# A nanobody against UPF0102 protein GX955_03260

The surface this nanobody covers is built from short helical stretches, strands and the loops between them, with a cluster of hydrophobic side chains bordered by polar and charged ones. It belongs to the UPF0102 protein GX955_03260 of Treponema sp., and the sequence shown may be just one domain.

Target: MQKLKSTPLSTSEKGKKGEERAVRYLVEKNYEILEQNWRTRKGEIDIIAKQDECIIFVEVKTIPKGNIDTLSRLLDKQKQEKILKTAKYYLENNRQYSNYYIRFDVLVMGLASLEEVYHIENAFLE

Starting binder: DVQLVESGGGLVQPGGSLRLSCAASESRFYFPGLAWYRQGPGEQRELVAVISLTGNAVYADSVKGRFTISRDNAKNMVYLLMSNLRPEDTAVYYCNRIFGEPWGQGTQVTVSS

Predicted starting complex, target first:
Amino acid sequence: MQKLKSTPLSTSEKGKKGEERAVRYLVEKNYEILEQNWRTRKGEIDIIAKQDECIIFVEVKTIPKGNIDTLSRLLDKQKQEKILKTAKYYLENNRQYSNYYIRFDVLVMGLASLEEVYHIENAFLE
Amino acid sequence: DVQLVESGGGLVQPGGSLRLSCAASESRFYFPGLAWYRQGPGEQRELVAVISLTGNAVYADSVKGRFTISRDNAKNMVYLLMSNLRPEDTAVYYCNRIFGEPWGQGTQVTVSS
């Protein structure tokens, strides 16, 4: 079983690499990872995490070269609504979290001046 | 829901300074990542500065080095300190979440000699 490294990263491979970095960031900040790439008929959530008494639904965005103008356009209302519906479905199927606080975060990878994760907590409301 | 109220605008001469304030009605524990936007006459609303809950800030190139966004989580306040103001900074300034609605009334900043 050999597999030589691939050449240039595709958009899909950059997205996967960004999500892997996002998970490491969250673990380093003492989040517990509950799910990755959690998919349903209602939508998809990139990462579901827990910290203290809070369930955090995380959207990961990798931008090739970003500045502040790209931040406001990362999620439209339709995507936000899909995330909210998918999160509700998750909570309905995980009633052990019924008394937890809920938070929606965005992690931005590749923002121009930083190699690090830009963490936008409470990026939108339910 | 979070209610955000902008204040501190006014008339100022070129080269002057002004500090805008944004008061949030919600608990500081869940105070969202906040942004200042502005909309000049006949222009689209543009993002000026963003500050995360933990205080990390990002700025538009047009204001970098002149504007400073900050927050006081104990007071549920976000500020925009504007220095070395120019006529092109004239706009209505809005405070909001990065991906949020609705928009408040904003606060007018006019830079004129």

Numbering runs sequentially along each chain, with no antibody scheme. Nothing here is measured in a laboratory: every structure is computed, and every outcome is a prediction from the modelled interface.

At the start, the binder's CDR3 sets Phe99 among target Leu74, Leu75, Val106 and Ala123. CDR2 lies over target Ile68, Tyr118 and Glu121, and CDR1 reaches target Asn122 and Tyr101. Each variant is built on the baseline, the best design so far, and compared with it.

## The CDR3 pocket and its neighbouring loops

The first variant carries F31I, G33A and F99W, and its predicted affinity rises greatly. Binder Trp99 keeps the Phe's backbone hydrogen bond to target Gln80 and most of its hydrophobic partners. It adds target Leu71 and Ile120 and donates a hydrogen bond to the Leu71 backbone, which a phenyl ring cannot do. Binder Ile31 has no stable contact, and Ala33 only grazes the target. The indole is a plausible contributor, but it is not tested alone. All three substitutions enter the baseline.

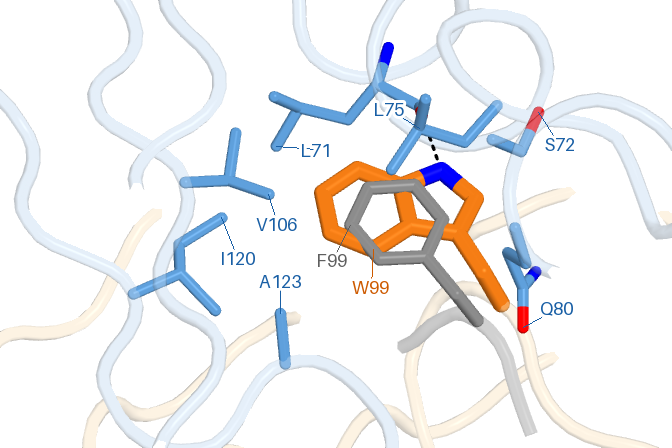
F99W near target Leu71, Leu75, Gln80 and Ile120, with the old side chain gray, the new one orange and target residues blue. These views use one predicted model apiece and draw its polar contacts as dashes; the text follows the consensus of the predictions, so the two can differ.

Introduced together, Y30F, V50Y and L53M are predicted to loosen binding sharply. Binder Val50 rests against target Ile68 and Tyr118, whereas Tyr50 meets Ile120 instead. Binder Phe30 makes no lasting contact, and Met53 engages target Glu121. Elsewhere, binder Glu101 gains a salt bridge to target Lys77, but Trp99 loses target Leu74 and Gln80. The larger ring at 50 may unsettle the fit. The baseline stays.

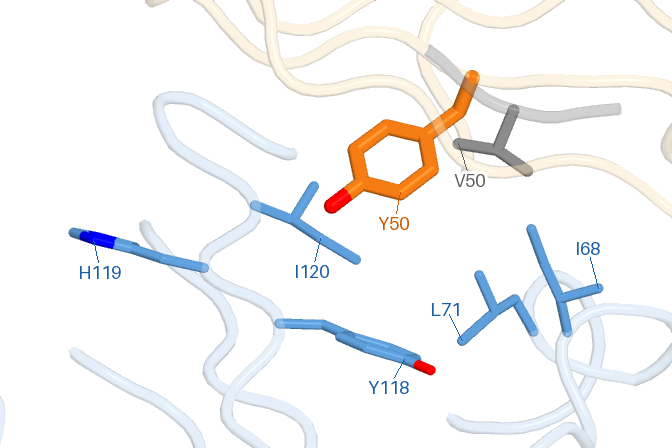
V50Y beside target Ile68, Tyr118 and Ile120.

The variant with P32L and V58T is expected to engage the target far less strongly than the baseline and is dropped. It has no reliable modelled placement, so only the old contacts can guide us. Binder Pro32 touches target Asn122, and Val58 sits among target Ile68, Leu111 and Tyr118. Threonine would bring a hydroxyl into that nonpolar patch, a possible cost.

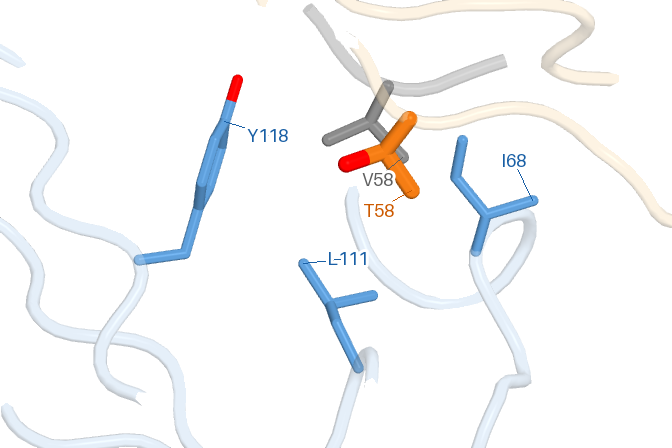
V58T with target Ile68, Leu111 and Tyr118.

P32Y with I98Q is predicted to be very unfavorable, and again the complex is uncertain. In the baseline, which is retained, binder Ile98 leans on target Ile120. A polar amide may be a poor partner there, though the large ring replacing Pro32 beside target Asn122 could also matter.

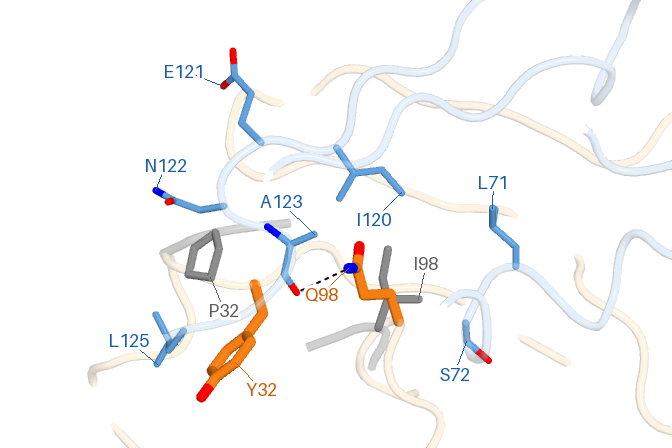
I98Q and P32Y near target Leu71, Ile120, Asn122 and Leu125.

## CDR1 and CDR2 along the Tyr118 strand

With A33K and S52L, modelled binding deteriorates severely, and no trustworthy arrangement emerges. Binder Ala33 lies just within reach of target Ile120 and Glu121, and the Ser52 backbone hydrogen-bonds to target Tyr118. Both side chains are small, so their replacements may lack room. Neither is kept.

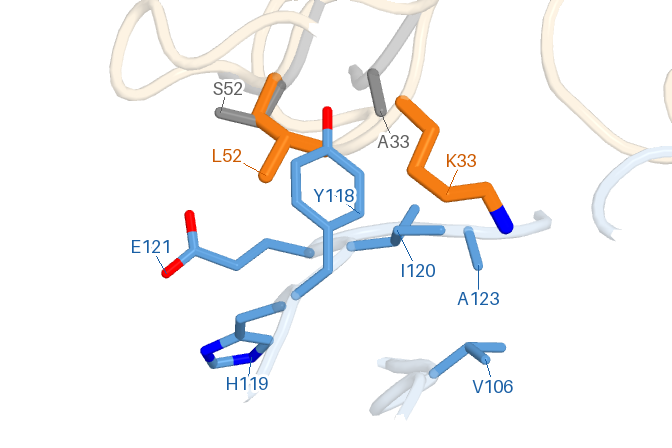
A33K and S52L, laid onto the earlier design's pose, near target Tyr118, Ile120 and Glu121.

For P32T, V50Y and I51A, the computed verdict is much worse binding, and the variant is discarded. Its placement is unresolved. Binder Ile51 only skims target Tyr118, but the Val50 it adjoins meets both Ile68 and Tyr118. Tyr50 has now featured in two large losses, which suggests that a compact residue suits the site, without excluding effects at 32 or 51.

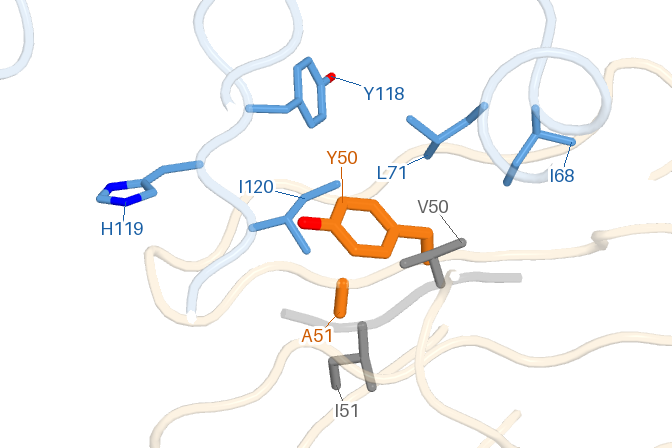
V50Y and I51A beside target Ile68, Tyr118 and Ile120.

The next variant combines P32R, S52N and W99F, and its predicted affinity roughly matches the baseline. Binder Arg32 still meets target Asn122. Asn52 keeps the backbone bond to target Tyr118, rests against that residue and adds a hydrogen bond to the His119 backbone. Phe99 gives up target Leu71, Val106, Ile120 and Gln80, but reaches Ser72 and Phe124 and bonds to the Ala123 backbone. Gains and losses may cancel, and the baseline is unchanged.

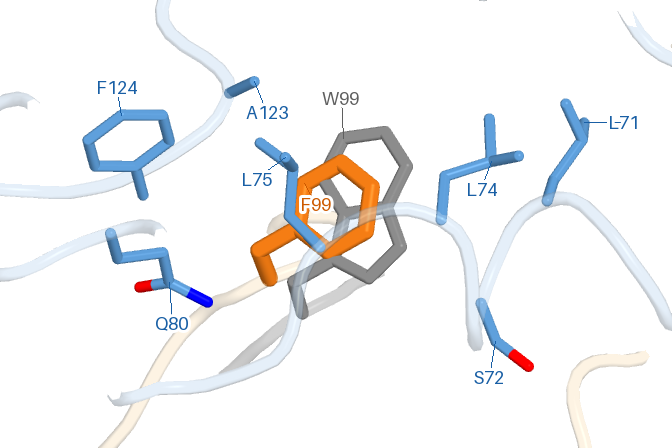
W99F among target Leu71, Leu75, Ala123 and Phe124.

Adding S52V and R97V weakens predicted binding. Binder Val52 touches target Tyr118 and Ile120 but lacks the backbone bond seen with Ser or Asn, and nearby Val50 loses its hold on target Ile68 and Tyr118. Val97 no longer reaches target Leu125 as the long arginine does. Either change could be responsible, and both are left behind.

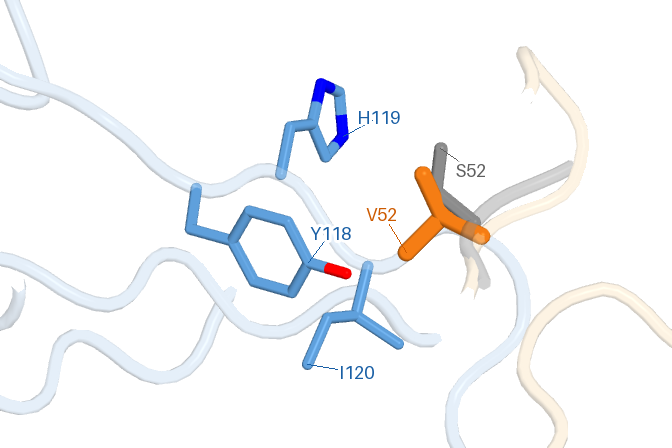
S52V next to target Tyr118, His119 and Ile120.

## Glu121, the Ile68 patch and Leu125

The variant bearing T54R and V58L is expected to bind more strongly than the baseline. Binder Thr54 hardly reaches target Glu121, while Arg54 is long and positively charged and forms a salt bridge with it. Leu58 keeps the valine's partners, target Ile68, Leu111 and Tyr118, and may fill that patch more fully. The two effects cannot be separated, and the pair is carried forward.

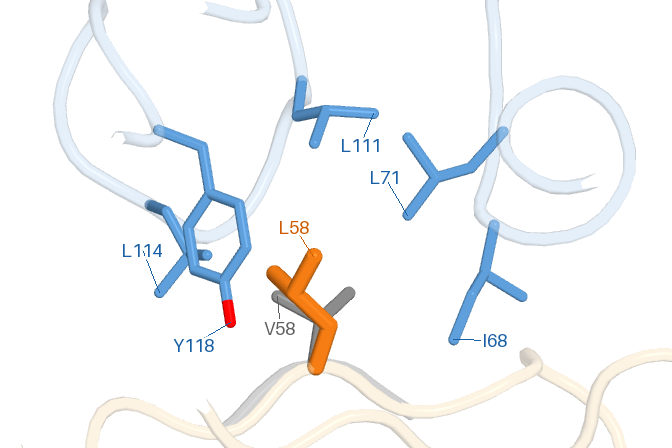
V58L among target Ile68, Leu111 and Tyr118.

R54P with R97G is strongly unfavorable in the prediction and leaves the binder without a dependable position. Proline cannot reproduce the salt bridge from binder Arg54 to target Glu121, and glycine has no side chain to lay against target Leu125. Both could also alter loop shape. The baseline keeps its arginines.

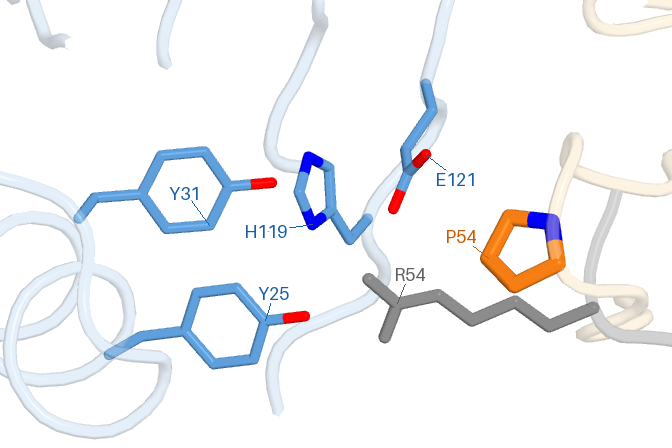
R54P near target His119 and Glu121.

With L53K and R97K, computed binding falls below the baseline. Binder Lys53 turns a faint contact with target Glu121 into a salt bridge, but Lys97 only brushes target Leu125, and Trp99 loses its backbone bond to target Gln80. A new salt bridge is thus no guarantee of a gain, and positive charge alone may not replace Arg97. Neither lysine is adopted.

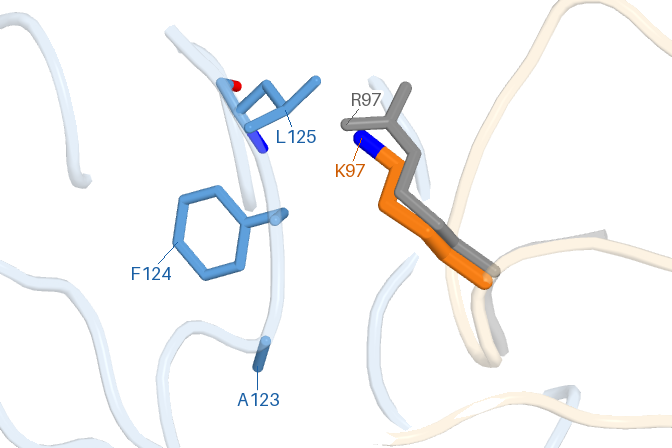
R97K beside target Ala123, Phe124 and Leu125.

## The hydrophobic cluster around Leu75

For L58Y, W99L and E101Q, the prediction is much weaker binding, with no credible complex to inspect. Binder Leu99 would offer less surface than the indole to target Leu74, Leu75 and Val106, and no side-chain hydrogen bond. Tyr58 might crowd the target's Ile68 patch, while binder Glu101 has only a marginal contact with target Lys77 to lose. The variant is set aside.

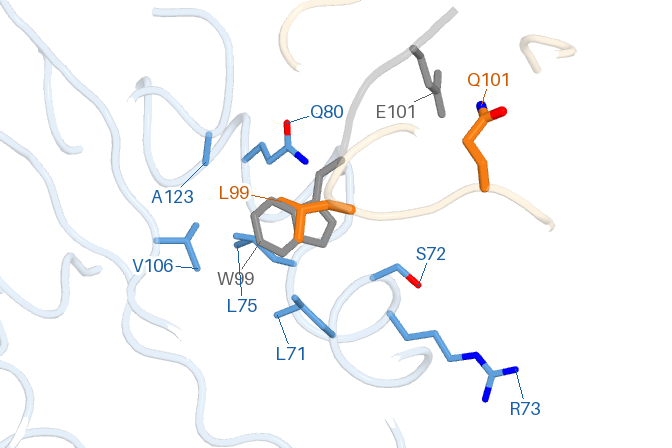
W99L and E101Q near target Leu71, Arg73, Leu75 and Val106.

A variant with L53W, Y59L and W99I shows a steep drop in predicted affinity and is also set aside. Its position is in doubt. Binder Leu53 and Tyr59 only fringe target Glu121 and Ile68, respectively, so Trp99 is the main contact replaced. Together with the previous variant, this hints that an aliphatic side chain cannot stand in for the ring.

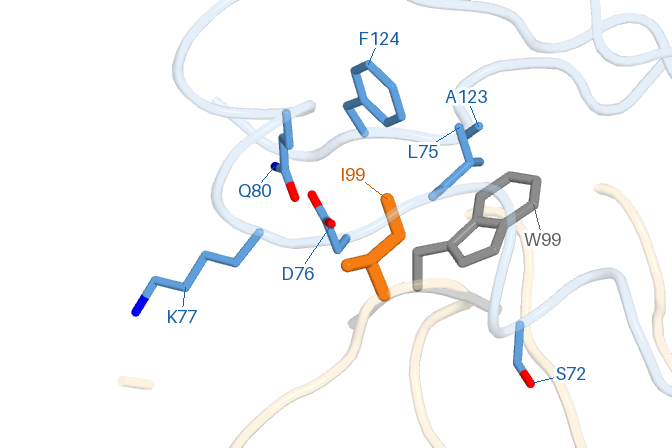
W99I near target Ser72, Leu75, Gln80 and Ala123.

## From His119 to Leu125

Built into the baseline, P32L and S52N tighten modelled binding. Binder Leu32 keeps target Asn122 and extends to Leu125, while Ile31 gains a backbone bond to Asn122. Ser52, by now only lightly in touch with the strand, gives way to an Asn that hydrogen-bonds to target Tyr118 and the His119 backbone. Both substitutions are kept. P32L fared badly alongside V58T, so that loss probably reflects Thr58 or the different context.

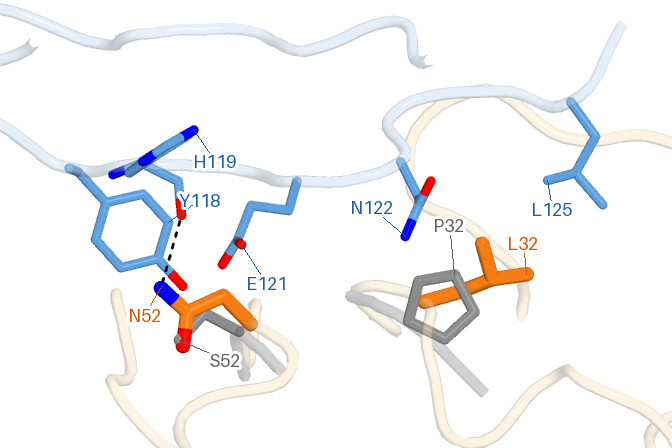
S52N and P32L along target Tyr118, His119, Asn122 and Leu125.

The variant with L34W, L53S and E101D is predicted to bind more strongly, and it becomes the baseline. The substituted residues' contacts do not explain why: binder Trp34 makes none consistently, and Ser53 and Asp101 merely graze target Glu121 and Lys77. Elsewhere, binder Arg28 reaches target Leu125 and Gln44 hydrogen-bonds to target Arg73, while some contact with target Ser72 is lost. The effect may be indirect.

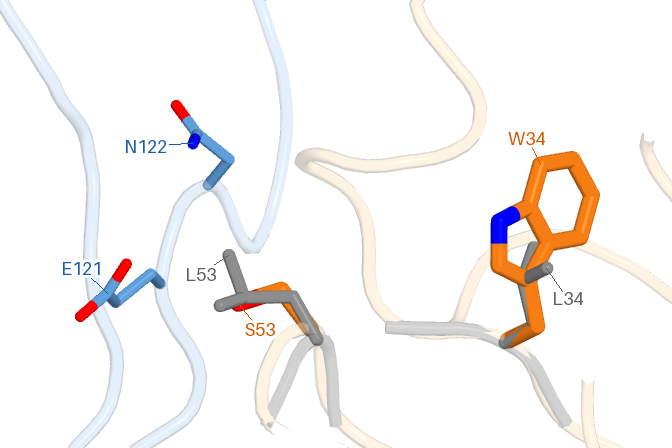
L53S and L34W with target Glu121 and Asn122.

## Around Leu71 and Ile68

Taken together, W34F, A57T and W99F are about neutral for predicted binding, so the baseline stands. Binder Phe99 loses target Ile120 and the hydrogen bond to Leu71 but keeps the other hydrophobic partners and the Gln80 bond. Binder Phe34 and Thr57 make little or no contact. With Phe99 tolerated twice, the aromatic ring appears more important than the indole's hydrogen bond, and F99W alone may not explain the first gain.

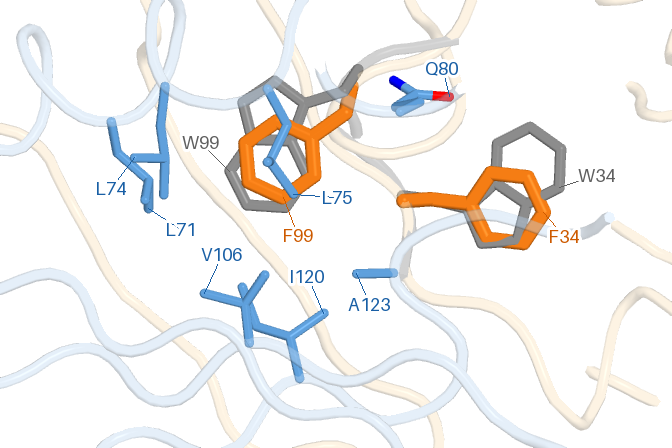
W99F and W34F, with target Leu71, Leu74, Leu75 and Val106.

With N52L, I98Y and W99Y, computed binding deteriorates sharply, and the variant is not retained. Binder Leu52 loses the hydrogen bonds to target Tyr118 and His119. Tyr98 keeps target Ile120 and adds Leu71. Tyr99 bonds to the Leu71 backbone but loses target Leu74, Val106, Ile120 and Gln80. Its hydroxyl may seat the ring differently, though the loss at 52 could matter as much.

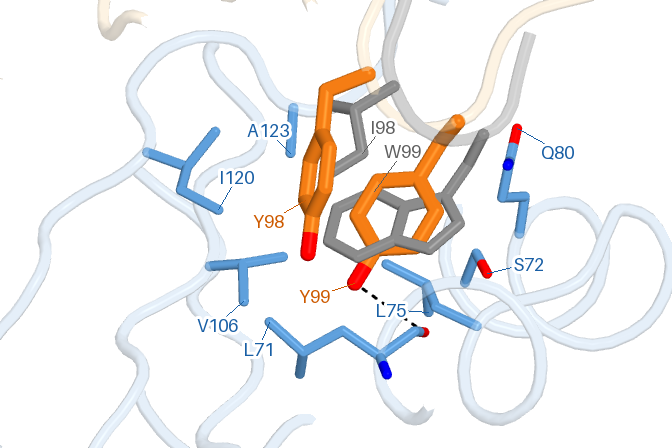
W99Y and I98Y among target Leu71, Leu75, Val106 and Ile120.

For A57G, L58D and D101K, the predicted verdict is far weaker binding, and the baseline holds. Binder Asp58 stays against target Ile68 and Tyr118 but loses Leu111, and a carboxylate in this nonpolar setting is probably costly. Gly57 still only skims target Tyr118. Lys101 loses the slight contact with target Lys77, whose charge it now shares.

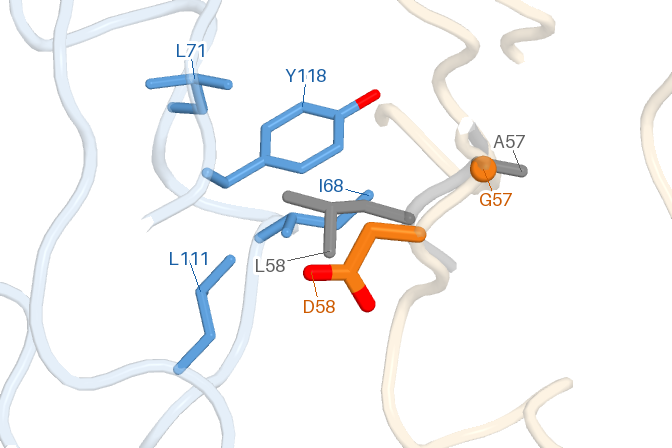
L58D and A57G near target Ile68, Leu111 and Tyr118.

## What this surface asks of a binder

The best design carries F31I, P32L, G33A, L34W, S52N, L53S, T54R, V58L, F99W and E101D. It is predicted to bind far better than the start, and its interface is modelled with confidence.

Final binder: DVQLVESGGGLVQPGGSLRLSCAASESRFYILAWAWYRQGPGEQRELVAVINSRGNALYADSVKGRFTISRDNAKNMVYLLMSNLRPEDTAVYYCNRIWGDPWGQGTQVTVSS

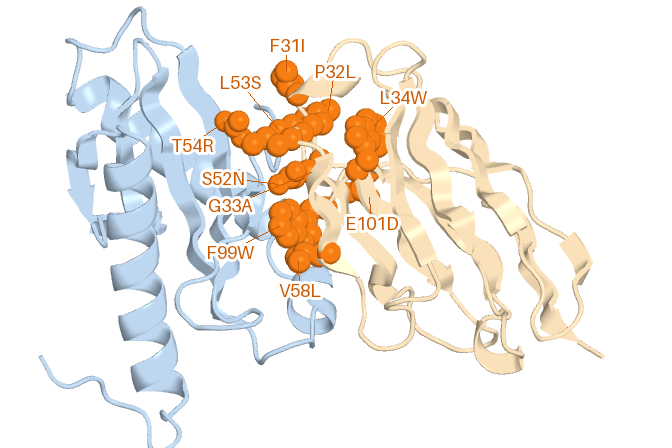
The whole final complex, with the target pale blue, the binder pale orange and side chains that differ from the start as orange spheres.

Every variant changes several positions, so these preferences are inferences. The predictions favor Trp or Phe at binder position 99, among target Leu71, Leu74, Leu75 and Val106, with Ile98 against target Ile120. A second hydrophobic patch, target Ile68, Leu111 and Tyr118, suits Leu at binder 58, with a compact Val at 50.

Along the target strand, the predictions favor Asn at binder 52 for hydrogen bonds to Tyr118 and His119, and Arg at 54 opposite Glu121. Leu at binder 32 reaches target Leu125. Arg97 is worth keeping, since every variant replacing it does worse, although it is not among the final design's main contacts.

The predictions argue against Leu, Ile or Tyr at binder 99, Gln or Tyr at 98, and Thr, Asp or Tyr at 58. They also disfavor Tyr at 50 and branched hydrophobic side chains at 52, where a small polar residue appears to suit the strand better.